# A minibinder against a sigma factor 70 region 4 domain protein

The target was the RNA polymerase sigma factor 70 region 4 type 2 domain-containing protein from Verrucomicrobiae.

Target sequence: MRRKPLSYRDRVEISQRKICHESGVKSYNIFVGDTSTETEADLVTRVQSGELEAYEELLSLHSTHLRAFIAMKLPIPHLIDEIAHETFVFAHRHIMDFEAGTDFGKWLRAIAFNLVRKETLRHQRLSKNQEKFLEHHLVQQAGKGEFAPESPTMVYLEECLQRLPDKQRELLNHKYTLSESSREIAEAFQQSEAWVRTTLCRIRTSLRQCIEHKIEASPEPV

Starting binder: MKSKFFKMYEEYEAYYEEYEKKFKELLESGNIEELIKLIKEFNKKGGEMKDGILEQFEKEYKQ

The two are predicted to dock like this:
Amino acid sequence: MRRKPLSYRDRVEISQRKICHESGVKSYNIFVGDTSTETEADLVTRVQSGELEAYEELLSLHSTHLRAFIAMKLPIPHLIDEIAHETFVFAHRHIMDFEAGTDFGKWLRAIAFNLVRKETLRHQRLSKNQEKFLEHHLVQQAGKGEFAPESPTMVYLEECLQRLPDKQRELLNHKYTLSESSREIAEAFQQSEAWVRTTLCRIRTSLRQCIEHKIEASPEPV
Amino acid sequence: MKSKFFKMYEEYEAYYEEYEKKFKELLESGNIEELIKLIKEFNKKGGEMKDGILEQFEKEYKQ
């Protein structure tokens, strides 16, 4: 379970480590870790010279964050493991293409990003005659643990829309799909324009709270 | 020296962060119409960027 105010890397810098050293946060990691005082850039350089055990340390530093990144985009447990493994194998094979001293974690995420995309596209091709079903599924049942749409915020909005009472959802359809004025909506619902404005305000508040709750319940890095 | 696919990924990451900032601002203001427009725009442009990144990635590592 992760603490929301701090990233995974910040959580690894636990109070014990910070308590032991009052100066820079990087010093805490160096003094407490199983590795010597070695930096990430030094580990990369050792891997580039052929030292496999340095790569095991790089894996341990990045595995949890990488898996969280993959899970955000592809919440299917066995595929998360497979893509994480493939990412590390790929990165090791092409480590000479990485510039030591730059952000290795971001480079891993860039590789995983493409592997996830490749897997998503492969799945779509294999399910072509179900493409209409998949499109319908993404609109109405997004977030059920299959292939996620491009952005989780679209899933949150759709889920929150489905929670609205039927009359409120109908009002939104008149406002945003049919592009009706408040007067036209008031006539359609046999209500005042003031009622329409008040009801839209309540709907917006309800959607905001619902979406914010979903965002806070899933504090994933990008 | 960073590869081209990696630079393209960094551009997408910056675009994604900008999208999230705008999403939060529109959500807090309750401007649902603009939020829907933002999501549609992001899905279209984001999808194009992701396709370009994958194409470049495969070009660099399959040749």

Nothing was measured at the bench, and all structures and effects on binding are a model's predictions.

## The binder's second helix

The first mutant was I39V/L54F. Binder I39 lay against target M154, while L54 touched target N114, R117 and K118 and made a backbone hydrogen bond to N114. The pair was predicted to be advantageous and became the running best. V39 kept M154 and added target L157, and F54 reached target L121 as well as its former partners, though without the hydrogen bond. The ring may have covered the long arginine and lysine stems more fully, but neither mutation was tested alone.

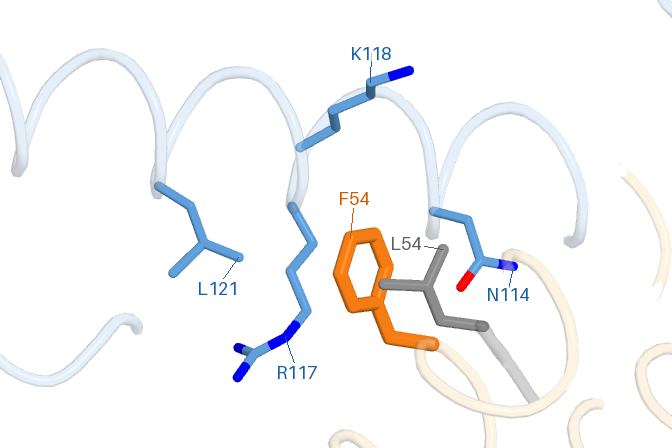
L54F beside target N114, R117, K118 and L121, with the old side chain gray, the new one orange and target residues blue. Each close-up shows one of several predicted models, with close polar atoms joined by dashes; the description keeps to bonds found in a majority of the models.

F57M replaced a ring that rested on target F90 and N114. By the model this mutant was less likely to bind, and it was dropped. Methionine kept both partners and even added target I111, so the local contacts did not explain the result. A rigid aromatic ring may suit F90 better than a flexible chain.

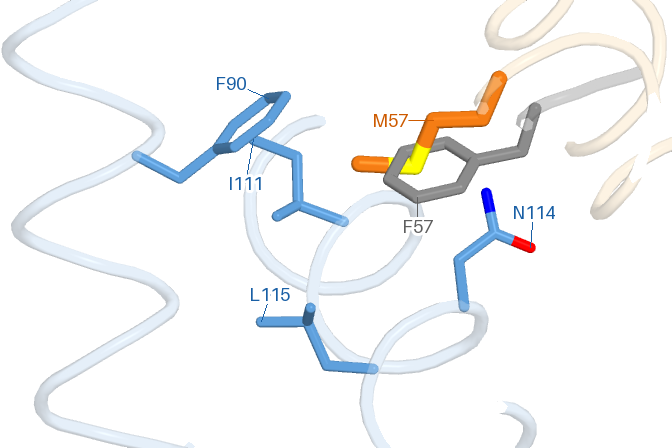
F57M with target F90, I111, N114 and L115.

In K50A/I53V, both original residues touched target F113, and K50 also met target E150. The model rated the mutant more likely to bind, and both mutations were carried forward. A50 sat against target F113 and R117, V53 stayed on F113, and the backbone hydrogen bond from binder position 54 to target N114 returned. Removing a positive charge near R117 may have helped, although this mutant could not separate the two changes.

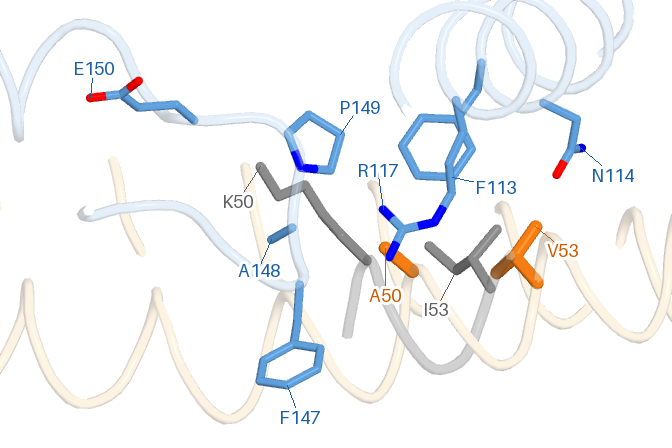
K50A/I53V near target F113, N114, R117 and E150.

## Around the helical turn and binder position 43

L27D/D51K altered a leucine that contacted target R208, I211 and E212, and an aspartate that formed a salt bridge with target R117. The combination was predicted to be severely damaging and was discarded. Neither new residue held a lasting contact, and the binder moved, pulling its Y19 and F23 away from target T153. Either the lost hydrophobic contact or a lysine facing R117 could have been responsible.

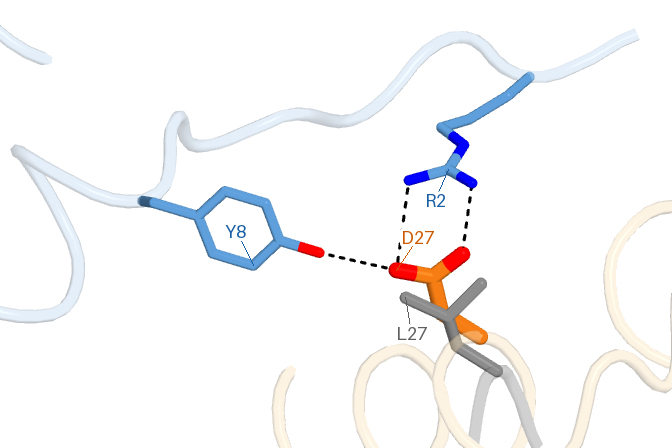
L27D from L27D/D51K with target R2 and Y8, the previous binder superimposed on the new pose.

L27D was then made alone, removing the same leucine from target R208, I211 and E212. It too was far less likely to bind, by the model, and the running best stood. D27 found no stable partner, the pose changed again, and binder F23 left target I211. Aspartate was probably too short and too charged to replace leucine's nonpolar surface. This mutation was enough for a large loss, leaving the effect of D51K unknown.

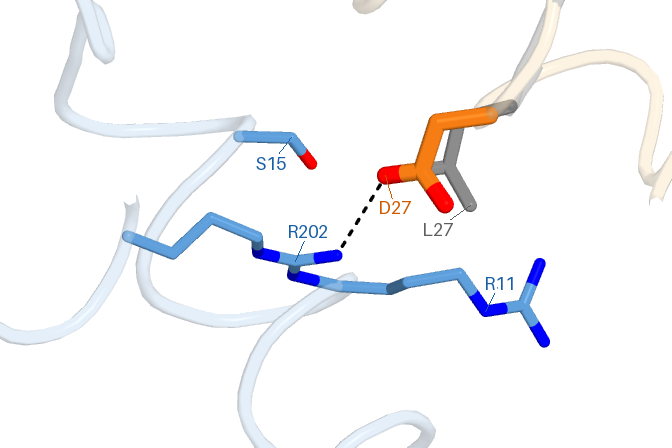
L27D with target R11, S15 and R202, the previous binder superimposed on the new pose.

N43Y changed a second-helix asparagine that leaned on target M154. It was predicted to be damaging and was not kept. Tyrosine still met M154 but gained no other partner. The contacts gave no clear cause, though the ring may have been too bulky for the site.

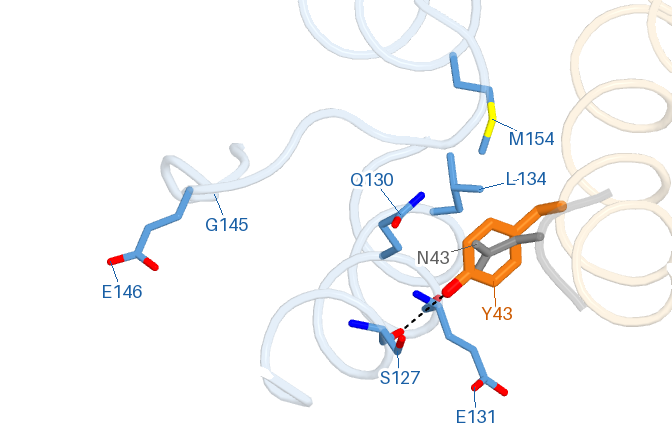
N43Y among target Q130, E131, L134, E146 and M154.

N43S changed the same asparagine beside target M154. The model predicted it to be tolerated, with no real gain, so N43 stayed. Serine only grazed M154, which suggested that close contact there mattered little.

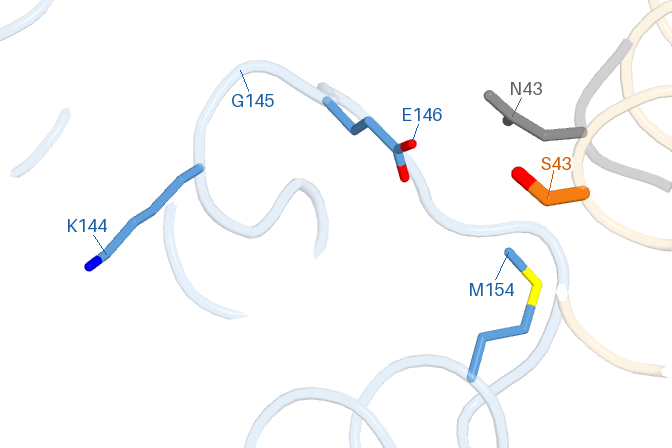
N43S with target K144, G145, E146 and M154.

## Around target W107 and F113

Y9R replaced a first-helix tyrosine lying across target K106, R109, A110 and F113. The mutant was far less likely to bind, by the model, and was set aside. The binder could not be placed reliably, so no new contacts could be read. Arginine plausibly both removed an aromatic contact and brought a positive charge close to K106 and R109.

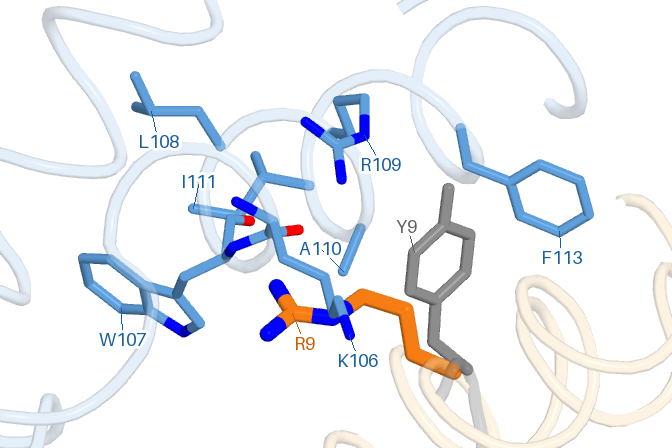
Y9R overlaid on the earlier design's pose, with target K106, R109, A110 and F113.

K2W/L35Q combined changes at a loop lysine touching target T102 and a second-helix leucine just brushing target L157. It was predicted to be very damaging, and neither mutation was retained. No dependable pose emerged. Glutamine might have disturbed packing between the binder's helices, but the loss could not be assigned to either change.

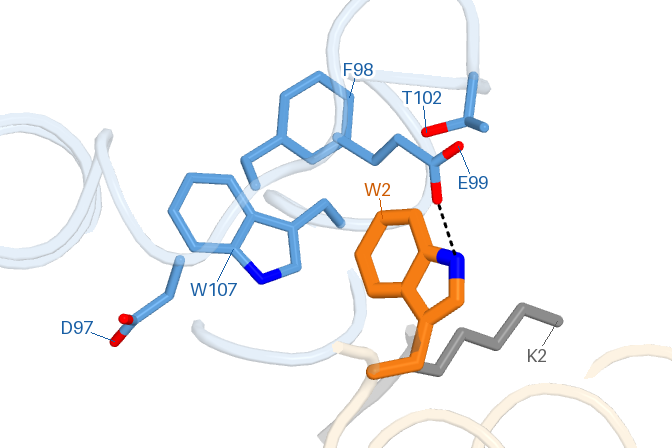
K2W near target D97, F98, E99, T102 and W107.

Y12I exchanged another tyrosine that rested on target F113. By the model, binding became much less likely, and the running best was unchanged. The complex was too uncertain to show what isoleucine touched. As at binder position 9, the result suggested that F113 was better served by an aromatic neighbor.

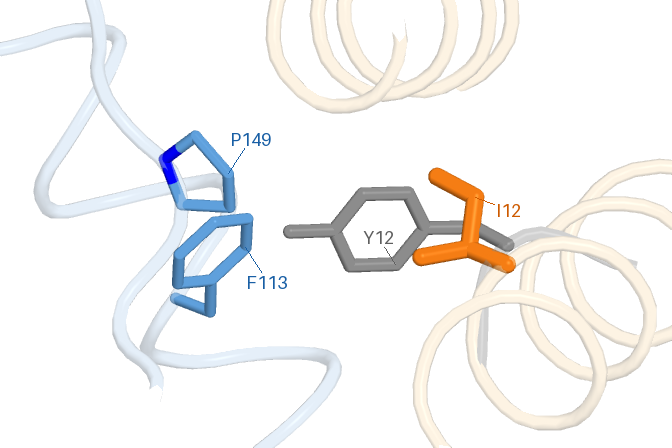
Y12I beside target F113 and P149.

V53I restored the starting residue where valine touched target F113. The reversion was predicted to be tolerated, leaving things about level, and V53 was kept. Isoleucine met the same ring, so either branched side chain seemed adequate. By inference, the earlier gain from K50A/I53V came mostly from K50A.

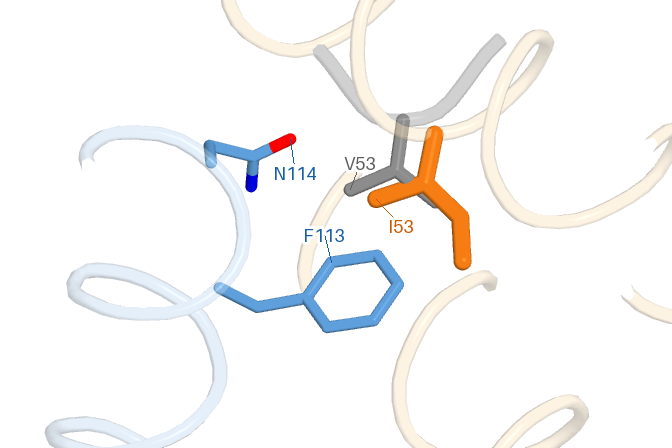
V53I with target F113 and N114.

F5W enlarged a first-helix ring whose target partner was A110. This mutant was more likely to bind, by the model, and became the running best. Tryptophan spanned target W107, A110 and I111, and binder E10 gained a salt bridge with target K106. The broader hydrophobic contact probably helped outweigh what binder M1, K2 and Y9 lost at target E99, T102 and K106, respectively.

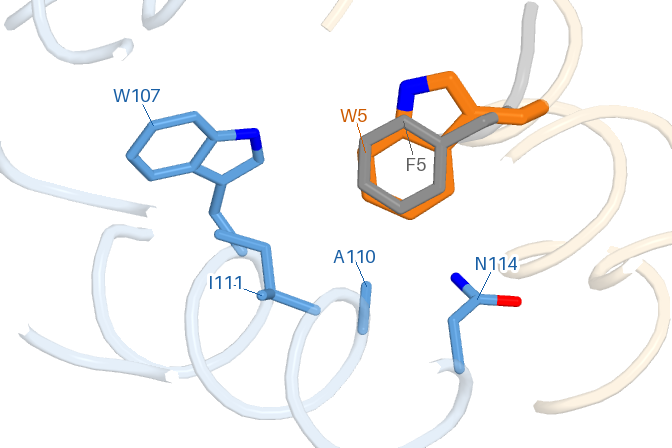
F5W with target W107, A110, I111 and N114.

## The start and middle of the second helix

In E33R/I36F, the original glutamate lay against target Y176, and the isoleucine only skimmed target L157 and Y176. The model found the mutant about as likely to bind as the running best, and it was not adopted. F36 settled against target L138, L157 and Y176, while R33 kept Y176 but came close to target K175. Added packing and charge repulsion may have cancelled out.

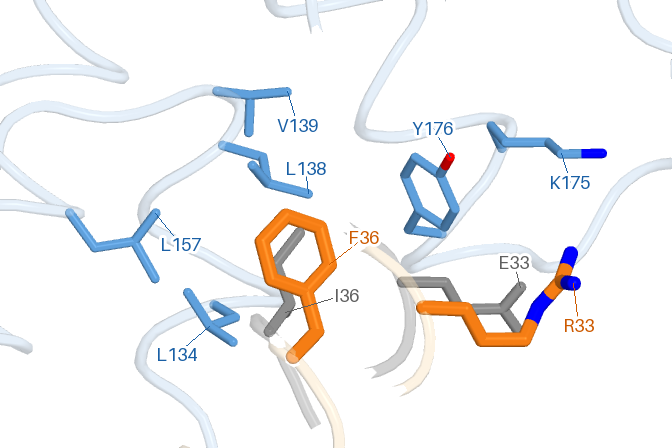
E33R/I36F with target L138, L157, K175 and Y176.

I32E put an acid in place of an isoleucine that contacted target R204 and L207. It was predicted to be advantageous and was carried forward. E32 formed a salt bridge with target R202, and the binder repositioned, bringing its F23 onto target C201 and R202. Binder Y12, Y16 and Y19 gave up contacts with target E150, S151 and T153. The new charge pair likely favored this arrangement, though the gain may have reflected the whole rearranged interface.

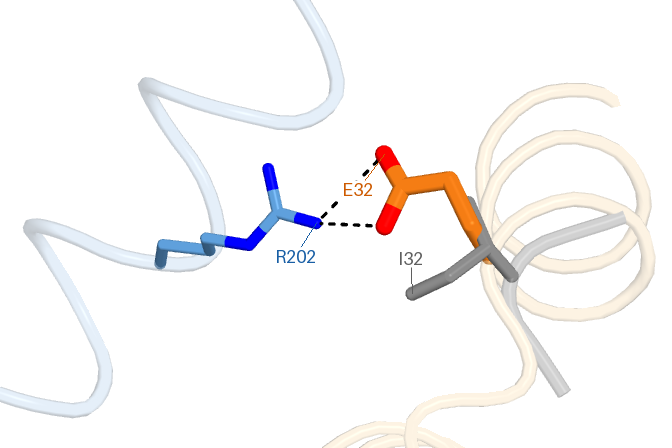
I32E and target R202, the previous binder superimposed on the new pose.

N43I replaced an asparagine that, in this pose, made only glancing contact with target R197. The model predicted it to be severely damaging, and N43 was retained. Isoleucine held no consistent contact and the binder shifted, losing the salt bridge from its E13 to target R109 and the contact between its F23 and target C201. Together with N43Y and N43S, this suggested a preference for a small polar residue, although the faint original contact did not explain so large a loss.

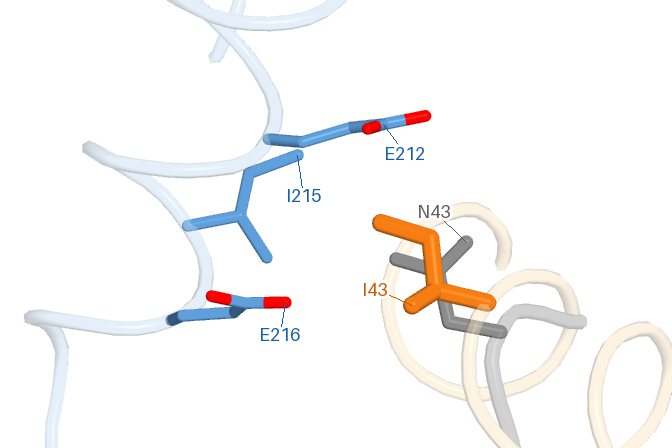
N43I with target E212, I215 and E216, the previous binder superimposed on the new pose.

## The whole interface

The best design overall carried F5W/I32E/I39V/K50A/I53V/L54F. By the model it was far more likely to bind than the starting binder, and its interface was predicted with confidence.

Final binder: MKSKWFKMYEEYEAYYEEYEKKFKELLESGNEEELIKLVKEFNKKGGEMADGVFEQFEKEYKQ

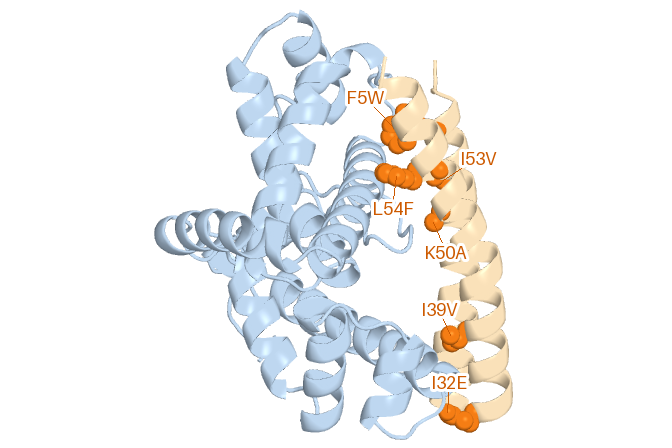
The final complex, with the target pale blue, the binder pale orange and side chains that differ from the start as orange spheres.

The predictions favored aromatic side chains along the target helix from K106 to L121. On the binder, this meant tryptophan at 5 against target W107, A110 and I111, tyrosines at 9 and 12 against target F113, and phenylalanine at 57 against target F90 and N114. Binder F54 extended this surface to target L121, though it was tested only together with V39, which ended against target R197, T198 and C201. Beside F113, alanine appeared preferable to lysine at binder position 50, and either valine or isoleucine served at 53.

Around these contacts, the favored design met the target's basic residues with acids: binder E10 with target K106, E13 with K106 and R109, E20 with R208, E32 with R202, and D51 with R117. Of these acids, only E32 was tested by a single mutation.

The predictions also favored keeping leucine at binder position 27, tested only in the earlier pose, and a small polar residue at 43. They argued against aspartate at 27, tyrosine or isoleucine at 43, the K2W/L35Q pair, and trading the rings at 9, 12 and 57 for arginine, isoleucine and methionine, respectively.